# Nanobody mutations against toluene-4-monooxygenase hydroxylase subunit gamma

The target is the gamma subunit of the hydroxylase component of the toluene-4-monooxygenase system, from Gammaproteobacteria.

Target sequence: MSAFPVHAAFEKDFLVQLVVVDLNDSMDQVAEKVAYHCVNRRVAPREGVMRVRKHRSTELFPRDMTIAESGLNPTEVIDVVFEE

Starting nanobody, numbered sequentially along the chain: AVQLQASGGGFVQPGGSLRLSCAASGFTSGIRSRGWFRQAPGKEREFVSAIFEEIGFTYYADSVKGRFTISRDNSKNTVYLQMNSLRAEDTATYYCAAVRVYLDDDGRFDIERYWGQGTQVTVSS

Folding the sequences together gives this model.
């Protein structure tokens, strides 16, 4: 619906890519979109739940929070990390 | 480091136009995006517009779509914000920002965000 560009870093690779998500995406959906662009699929299923945070933040966004609810701005840098 | 110099602010009547400039200097390789934020007195800083350097993708806040245009010069040293049809609510200090990816001393990619000095835009009815 509404394109929302972020800079995304996937865990262990620390690669930074432009990923376009949607304001209505939940953080689970954001994580899946980032993983699609960055990823070795073999690793993701074994390591459990992917979570989203602002780059290097100690706090993870709730999984069901949308981009619109998050307070993120376009061009923000986010991390996708595995929980645990 | 990257230095960002914003300029082009001023006083303008409603319906007028201004063009802001953001010049980058220093270690500018690795800049992935540049954009504009603004902050009115007593309000939180808000996103205005950005350009993503590698593919030239542009993005606008809903409040400025159709009125503002972000672009960059051929050298990619300077990003512009053309602001048309200005309104009183556009009054703010406008800040240029950049996101840069670099290799740290350990050979790993990392990311930094840089902010320029503000330039004042005042639209008076």
């Amino acid at each position: 619906m509404s394109a929302f560009p972020v800079h995304a870093a996937f865990e262990k690779d620390f690669l930074v890519q432009l990923v376009v998500v949607d304001l209505n995406d939940s953080m689970d959906q954001v994580a899946e979109k980032v993983a699609y662009h960055c990823v070795n699929r073999r690793v993701a299923p074994r390591e459990g739940v992917m979570r989203v945070r602002k780059h290097r933040s100690t706090e993870l966004f709730p999984r069901d929070m949308t981009i619109a609810e998050s307070g993120l701005n376009p061009t923000e840098v986010i991390d996708v990390v595995f929980e645990e | 480091a990257v230095q960002l110099q914003a300029s082009g602010g001023g006083f303008v009547q409603p319906g007028g136009s201004l063009r802001l400039s953001c010049a980058a200097s220093g270690f500018t390789s690795g800049i992935r995006s540049r954009g504009w934020f603004r902050q009115a007195p007593g309000k939180e800083r808000e996103f205005v517009s950005a350009i993503f350097e590698e593919i030239g993708f542009t993005y606008y806040a809903d409040s400025v779509k159709g009125r503002f245009t972000i672009s960059r010069d051929n050298s990619k040293n300077t990003v512009y914000l053309q602001m048309n049809s200005l309104r009183a609510e556009d009054t703010a200090t406008y800040y240029c920002a950049a996101v840069r990816v670099y290799l740290d001393d350990d050979g790993r990619f990392d990311i930094e965000r840089y902010w320029g000095q503000g330039t004042q835009v005042t639209v008076s009815s």

All structures and outcomes here are computed, so each describes how binding is predicted to change, with no measurement behind it.

## S33→T

The S33→T mutant scores below the starting design, which serves as the reference. In CDR1, S33 hydrogen-bonds to target H7. Threonine keeps that bond and adds packing against target T75, so the contacts alone do not explain the drop, although the extra methyl group may crowd a tight site.

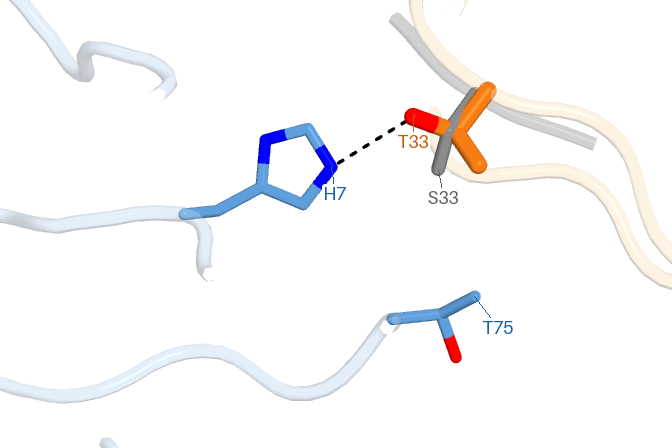
S33→T with the old side chain in gray, the new one in orange and target H7 and T75 in blue. Dashes in these pictures mark polar contacts in a single prediction; some don't hold up in repeat predictions, and the text doesn't count them.

## R113→Y

With R113→Y in CDR3, the nanobody scores about level with the reference, and the mutation is not kept. Arginine hydrogen-bonds to both the backbone and the side chain of target T75. Tyrosine instead packs against target V77 and bonds to its backbone, apparently an even trade.

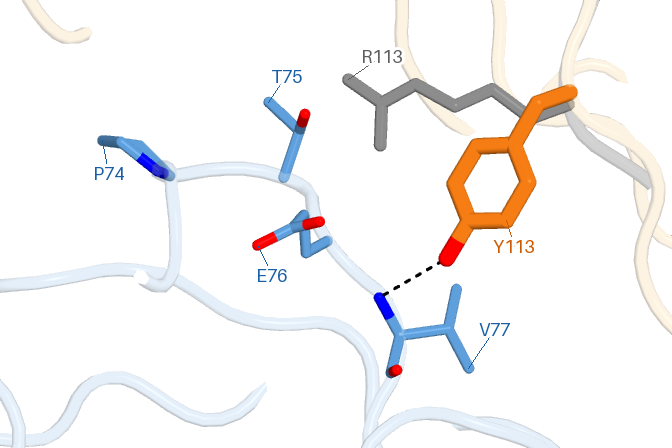
R113→Y beside target P74, T75, E76 and V77.

## A50→Y

A50→Y scores far below the reference. The CDR2 alanine only grazes target T75, and with tyrosine in its place the complex cannot be modelled reliably. Light contact need not mean spare room, and an aromatic ring is probably too large here.

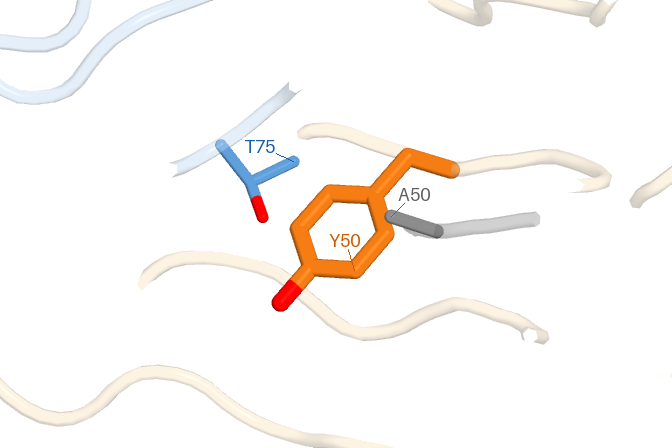
A50→Y next to target T75.

## R32→T/R113→N

The double mutant R32→T/R113→N scores far below the reference. Binder R32, in CDR1, hydrogen-bonds to the backbone of target V16, while binder R113 bonds to target T75. The mutant has no dependable placement on the target. Its shorter polar side chains may fail to reach these partners, but the effects of the two mutations cannot be separated.

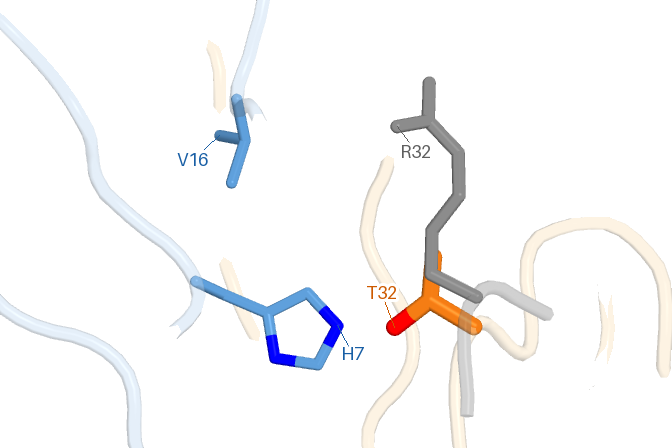
R32→T with target H7 and V16.

## Y59→L

Introducing Y59→L in CDR2 gives a mutant that scores far below the reference. The tyrosine hydrogen-bonds to the backbone of target A3 and lies against target A3, P5 and P74. Aromatic faces pack well on proline rings, and leucine offers neither that face nor a hydroxyl, which may be why no convincing complex emerges.

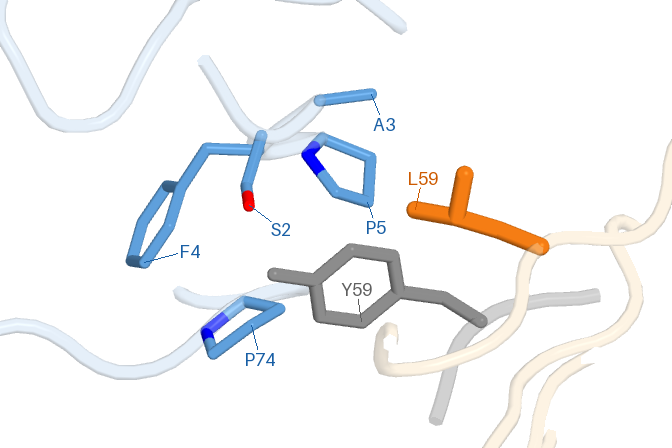
Y59→L among target S2, A3, F4, P5 and P74.

## D110→Y/R113→I

Together, D110→Y/R113→I score far below the reference. In CDR3, D110 forms a hydrogen bond with target H55 and a salt bridge with target R56, and binder R113 engages target T75. The mutant gives up both charged side chains, and its binding mode is uncertain. Isoleucine's inability to form side-chain hydrogen bonds is one possible cause, though either mutation could be responsible.

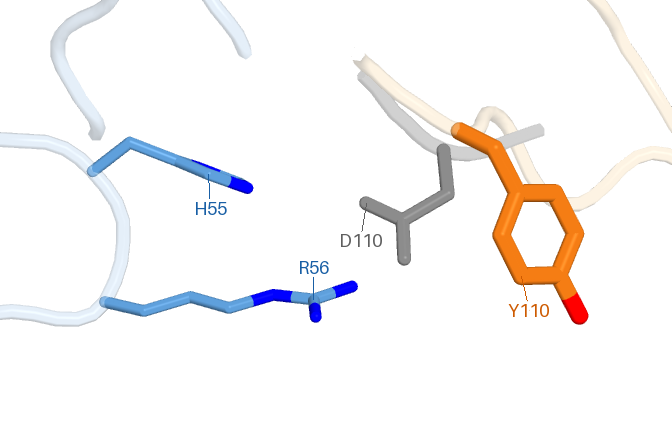
D110→Y alongside target H55 and R56.

## S33→L/R108→S

The S33→L/R108→S mutant scores far below the reference. No reliable structure shows its contacts. Leucine cannot make the hydrogen bond that S33 makes to target H7, whereas R108 in CDR3 has only a glancing contact with target F14 to lose. This makes position 33 the likelier cause, without establishing it.

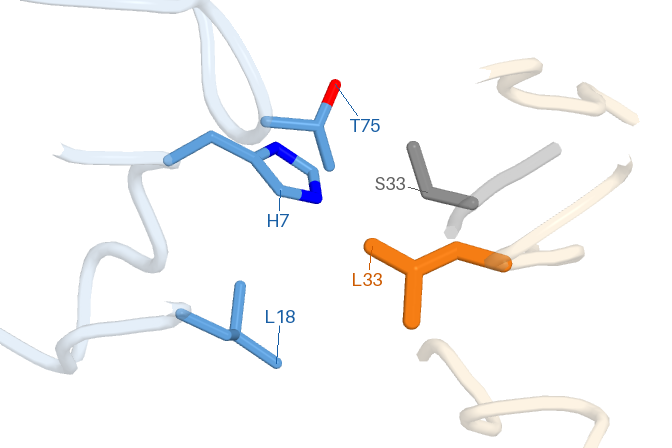
S33→L with target H7, L18 and T75.

## V101→A

V101→A scores above the reference and is carried forward as the new one. The CDR3 valine packs against target V16, which alanine just brushes. Reduced contact does not itself explain the gain. One possibility is that removing a branched side chain lets the loop settle more comfortably against the target.

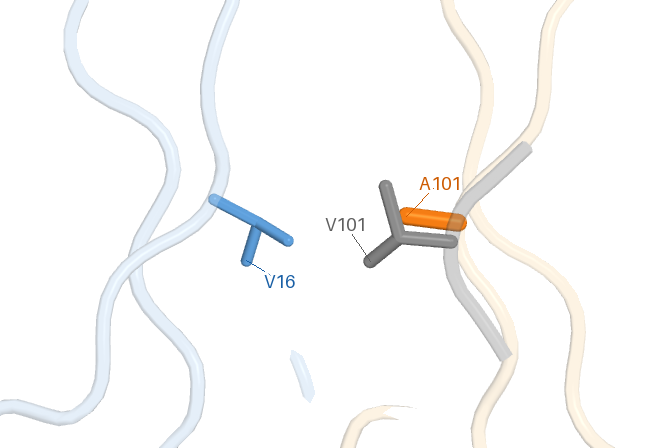
V101→A beside target V16.

## F52→Y

With F52→Y in CDR2, the design scores far below the reference. The phenylalanine sits among target P5, H7, L18 and T75, and the tyrosine mutant cannot be placed with confidence. Since the two differ only by a hydroxyl, the site probably lacks either room for that group or a well-positioned hydrogen-bond partner.

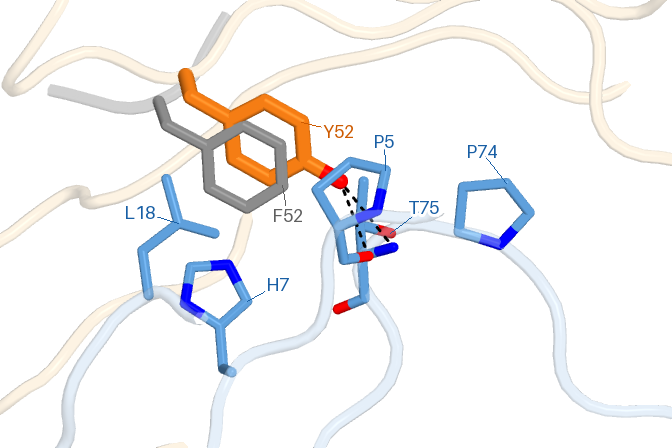
F52→Y among target P5, H7, L18, P74 and T75.

## V99→Q

The CDR3 mutant V99→Q scores below the reference. Valine rests against target H7, whereas glutamine packs against target T75 and hydrogen-bonds to its backbone.

Other contacts shift too. Binder R108 and F109 gain hydrogen bonds to the backbone of target D13 and F14, respectively, and binder I111 now touches target H7. However, binder S33 loses its bond to H7, and framework F37 leaves target N73. The original arrangement around H7 may be worth more than the added bonds.

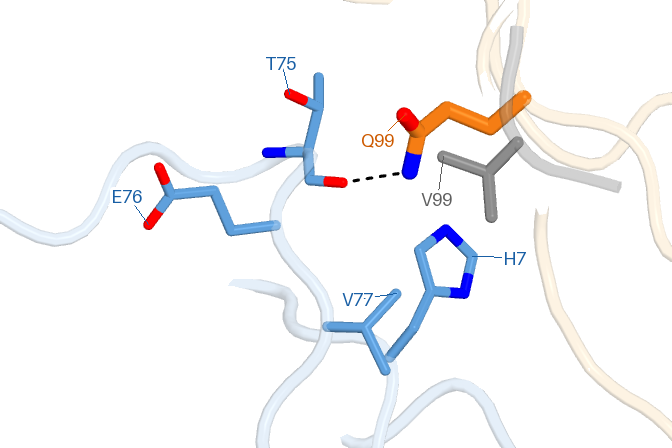
V99→Q with target H7, T75, E76 and V77.

## S33→K

S33→K scores far below the reference. A long, charged side chain replaces the serine that bonds to target H7, and the prediction yields no trustworthy complex. Along with the threonine and leucine mutants, this suggests a site with room for little more than serine.

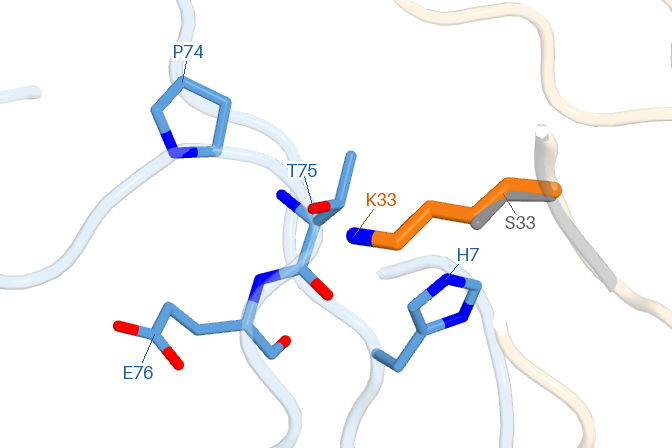
S33→K laid onto the reference's pose, with target H7, P74, T75 and E76.

## R108→D

Reversing a CDR3 charge with R108→D leaves the design scoring on a par with the reference, which is retained. Neither side chain makes a lasting contact with the target, consistent with a position where charge matters little. Binder D110 loses its hydrogen bond to target H55 at no evident net cost.

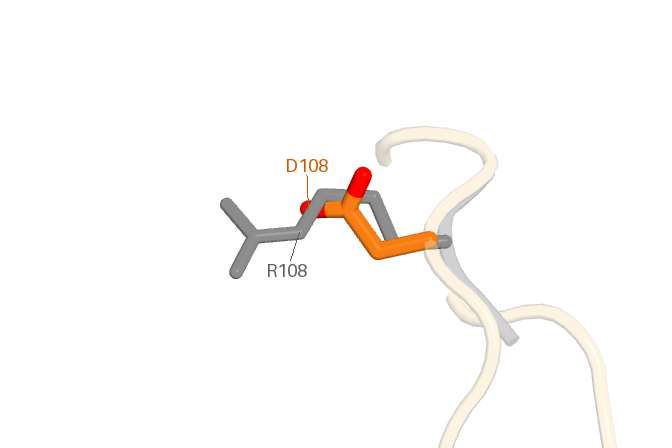
R108→D, with no target residue near enough to be drawn.

## Y59→L in the V101→A background

Made in the design carrying A101, Y59→L again scores far below the reference. The ring that covers target A3, P5 and P74 is removed, along with its bond to the A3 backbone, and the mutant's placement is unresolved. The change in CDR3 evidently does not ease the dependence on this tyrosine.

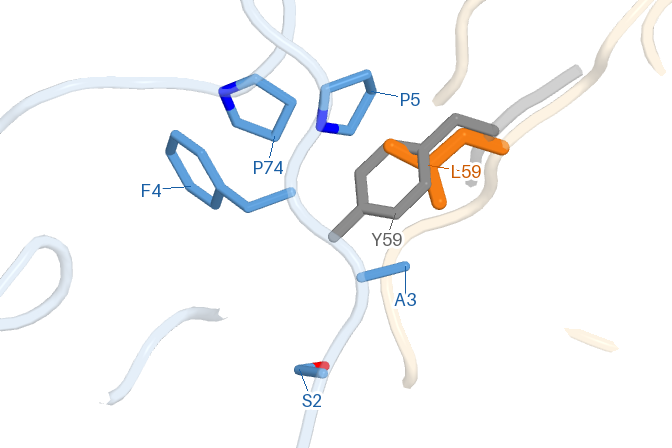
Y59→L with target S2, A3, F4, P5 and P74.

## F109→L

The F109→L mutant scores above the reference and replaces it, so V101→A/F109→L goes forward. Both side chains at this CDR3 position pack against F14 and L15 in a target loop. Elsewhere, binder E54 gains packing with target L18, as does binder A101 with target V16. Binder F37 loses contact with target N73, and binder D110 its bond to target H55.

Leucine keeps the hydrophobic character that this loop seems to suit, and its smaller size may let other parts of the nanobody fit more closely.

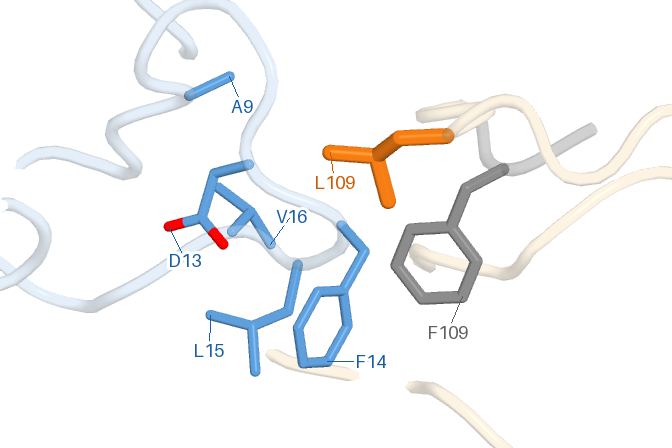
F109→L near target A9, D13, F14, L15 and V16.

## Y59→V/I111→L

Y59→V/I111→L scores below the reference and is set aside. Valine still touches target P5 and P74 but loses the packing and hydrogen bond with target A3. In CDR3, leucine keeps the isoleucine's contacts with target V16 and V77 while exchanging target H55 for H7.

Framework F37 and F47 gain contact with target N73, and binder D110 recovers its bond to H55. Against this, binder E54 loses its packing and hydrogen bond with target L18, and binder A101 parts from V16. Loss of the tyrosine is a plausible cause given the Y59→L results, but the contribution of I111→L is unknown.

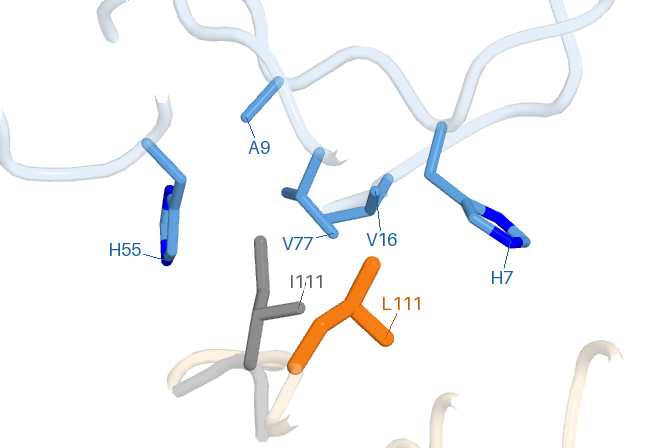
I111→L among target H7, A9, V16, H55 and V77.

## D110→F/I111→A

With D110→F/I111→A, the design scores above the reference, and both mutations are kept. Phenylalanine packs against target R56 in place of the aspartate's salt bridge, and aromatic rings generally pair well with arginine. Alanine retains contact with target V77 but gives up the isoleucine's packing against target V16 and H55, forming a hydrogen bond to H55 through its own backbone.

Binder L109 also gains packing with V16 and a hydrogen bond from its backbone to R56. The CDR3 main chain may therefore sit closer to the target, though neither mutation can be credited separately.

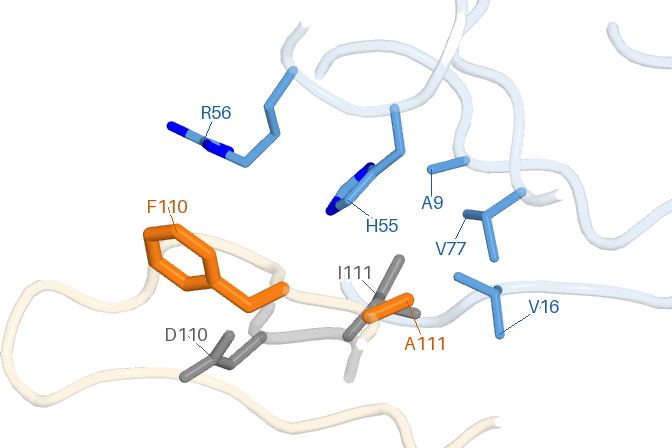
D110→F/I111→A with target A9, V16, H55, R56 and V77.

## V101→A/F109→L/D110→F/I111→A

The best design overall carries V101→A/F109→L/D110→F/I111→A, all in CDR3. It scores far above the starting nanobody, and its interface is predicted with confidence.

Final sequence: AVQLQASGGGFVQPGGSLRLSCAASGFTSGIRSRGWFRQAPGKEREFVSAIFEEIGFTYYADSVKGRFTISRDNSKNTVYLQMNSLRAEDTATYYCAAVRAYLDDDGRLFAERYWGQGTQVTVSS

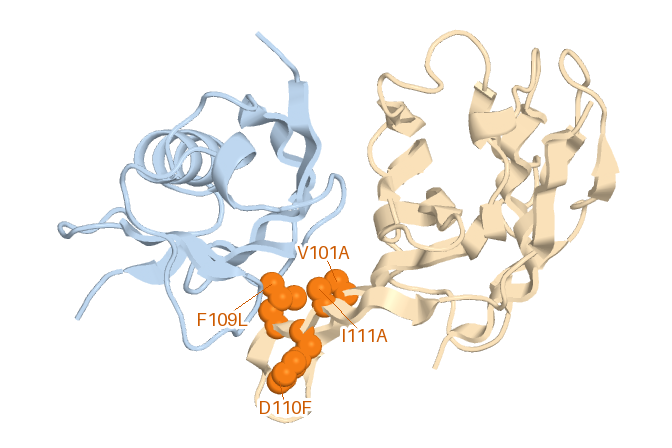
The whole final complex, with the target in pale blue, the nanobody in pale orange and the side chains that differ from the start as orange spheres.

The predictions favor a binder that preserves its contacts with the target strand running from A3 to H7. That means serine at binder position 33 to hydrogen-bond to H7, valine at 99 to pack against it, phenylalanine at 52 among target P5, H7, L18 and T75, and tyrosine at 59 to cover the two prolines and reach the A3 backbone. Binder R32 and R113 remain, although tyrosine, which also hydrogen-bonds to the target, serves about equally at 113.

In CDR3, the predictions favor smaller hydrophobic side chains facing target F14, L15 and V16: alanine at 101 and leucine at 109. They also favor F110 and A111 as a pair against target H55, R56 and V77, with the binder's backbone supplying hydrogen bonds. The salt bridge to R56 appears dispensable, and the charge at binder position 108 makes little difference.

The predictions disfavor larger residues at binder position 33, tyrosine at 50 or 52, an aliphatic residue at 59 and glutamine at 99, as well as the pairs R32→T/R113→N and D110→Y/R113→I. On this surface, predicted binding seems to depend more on fit than on added contacts.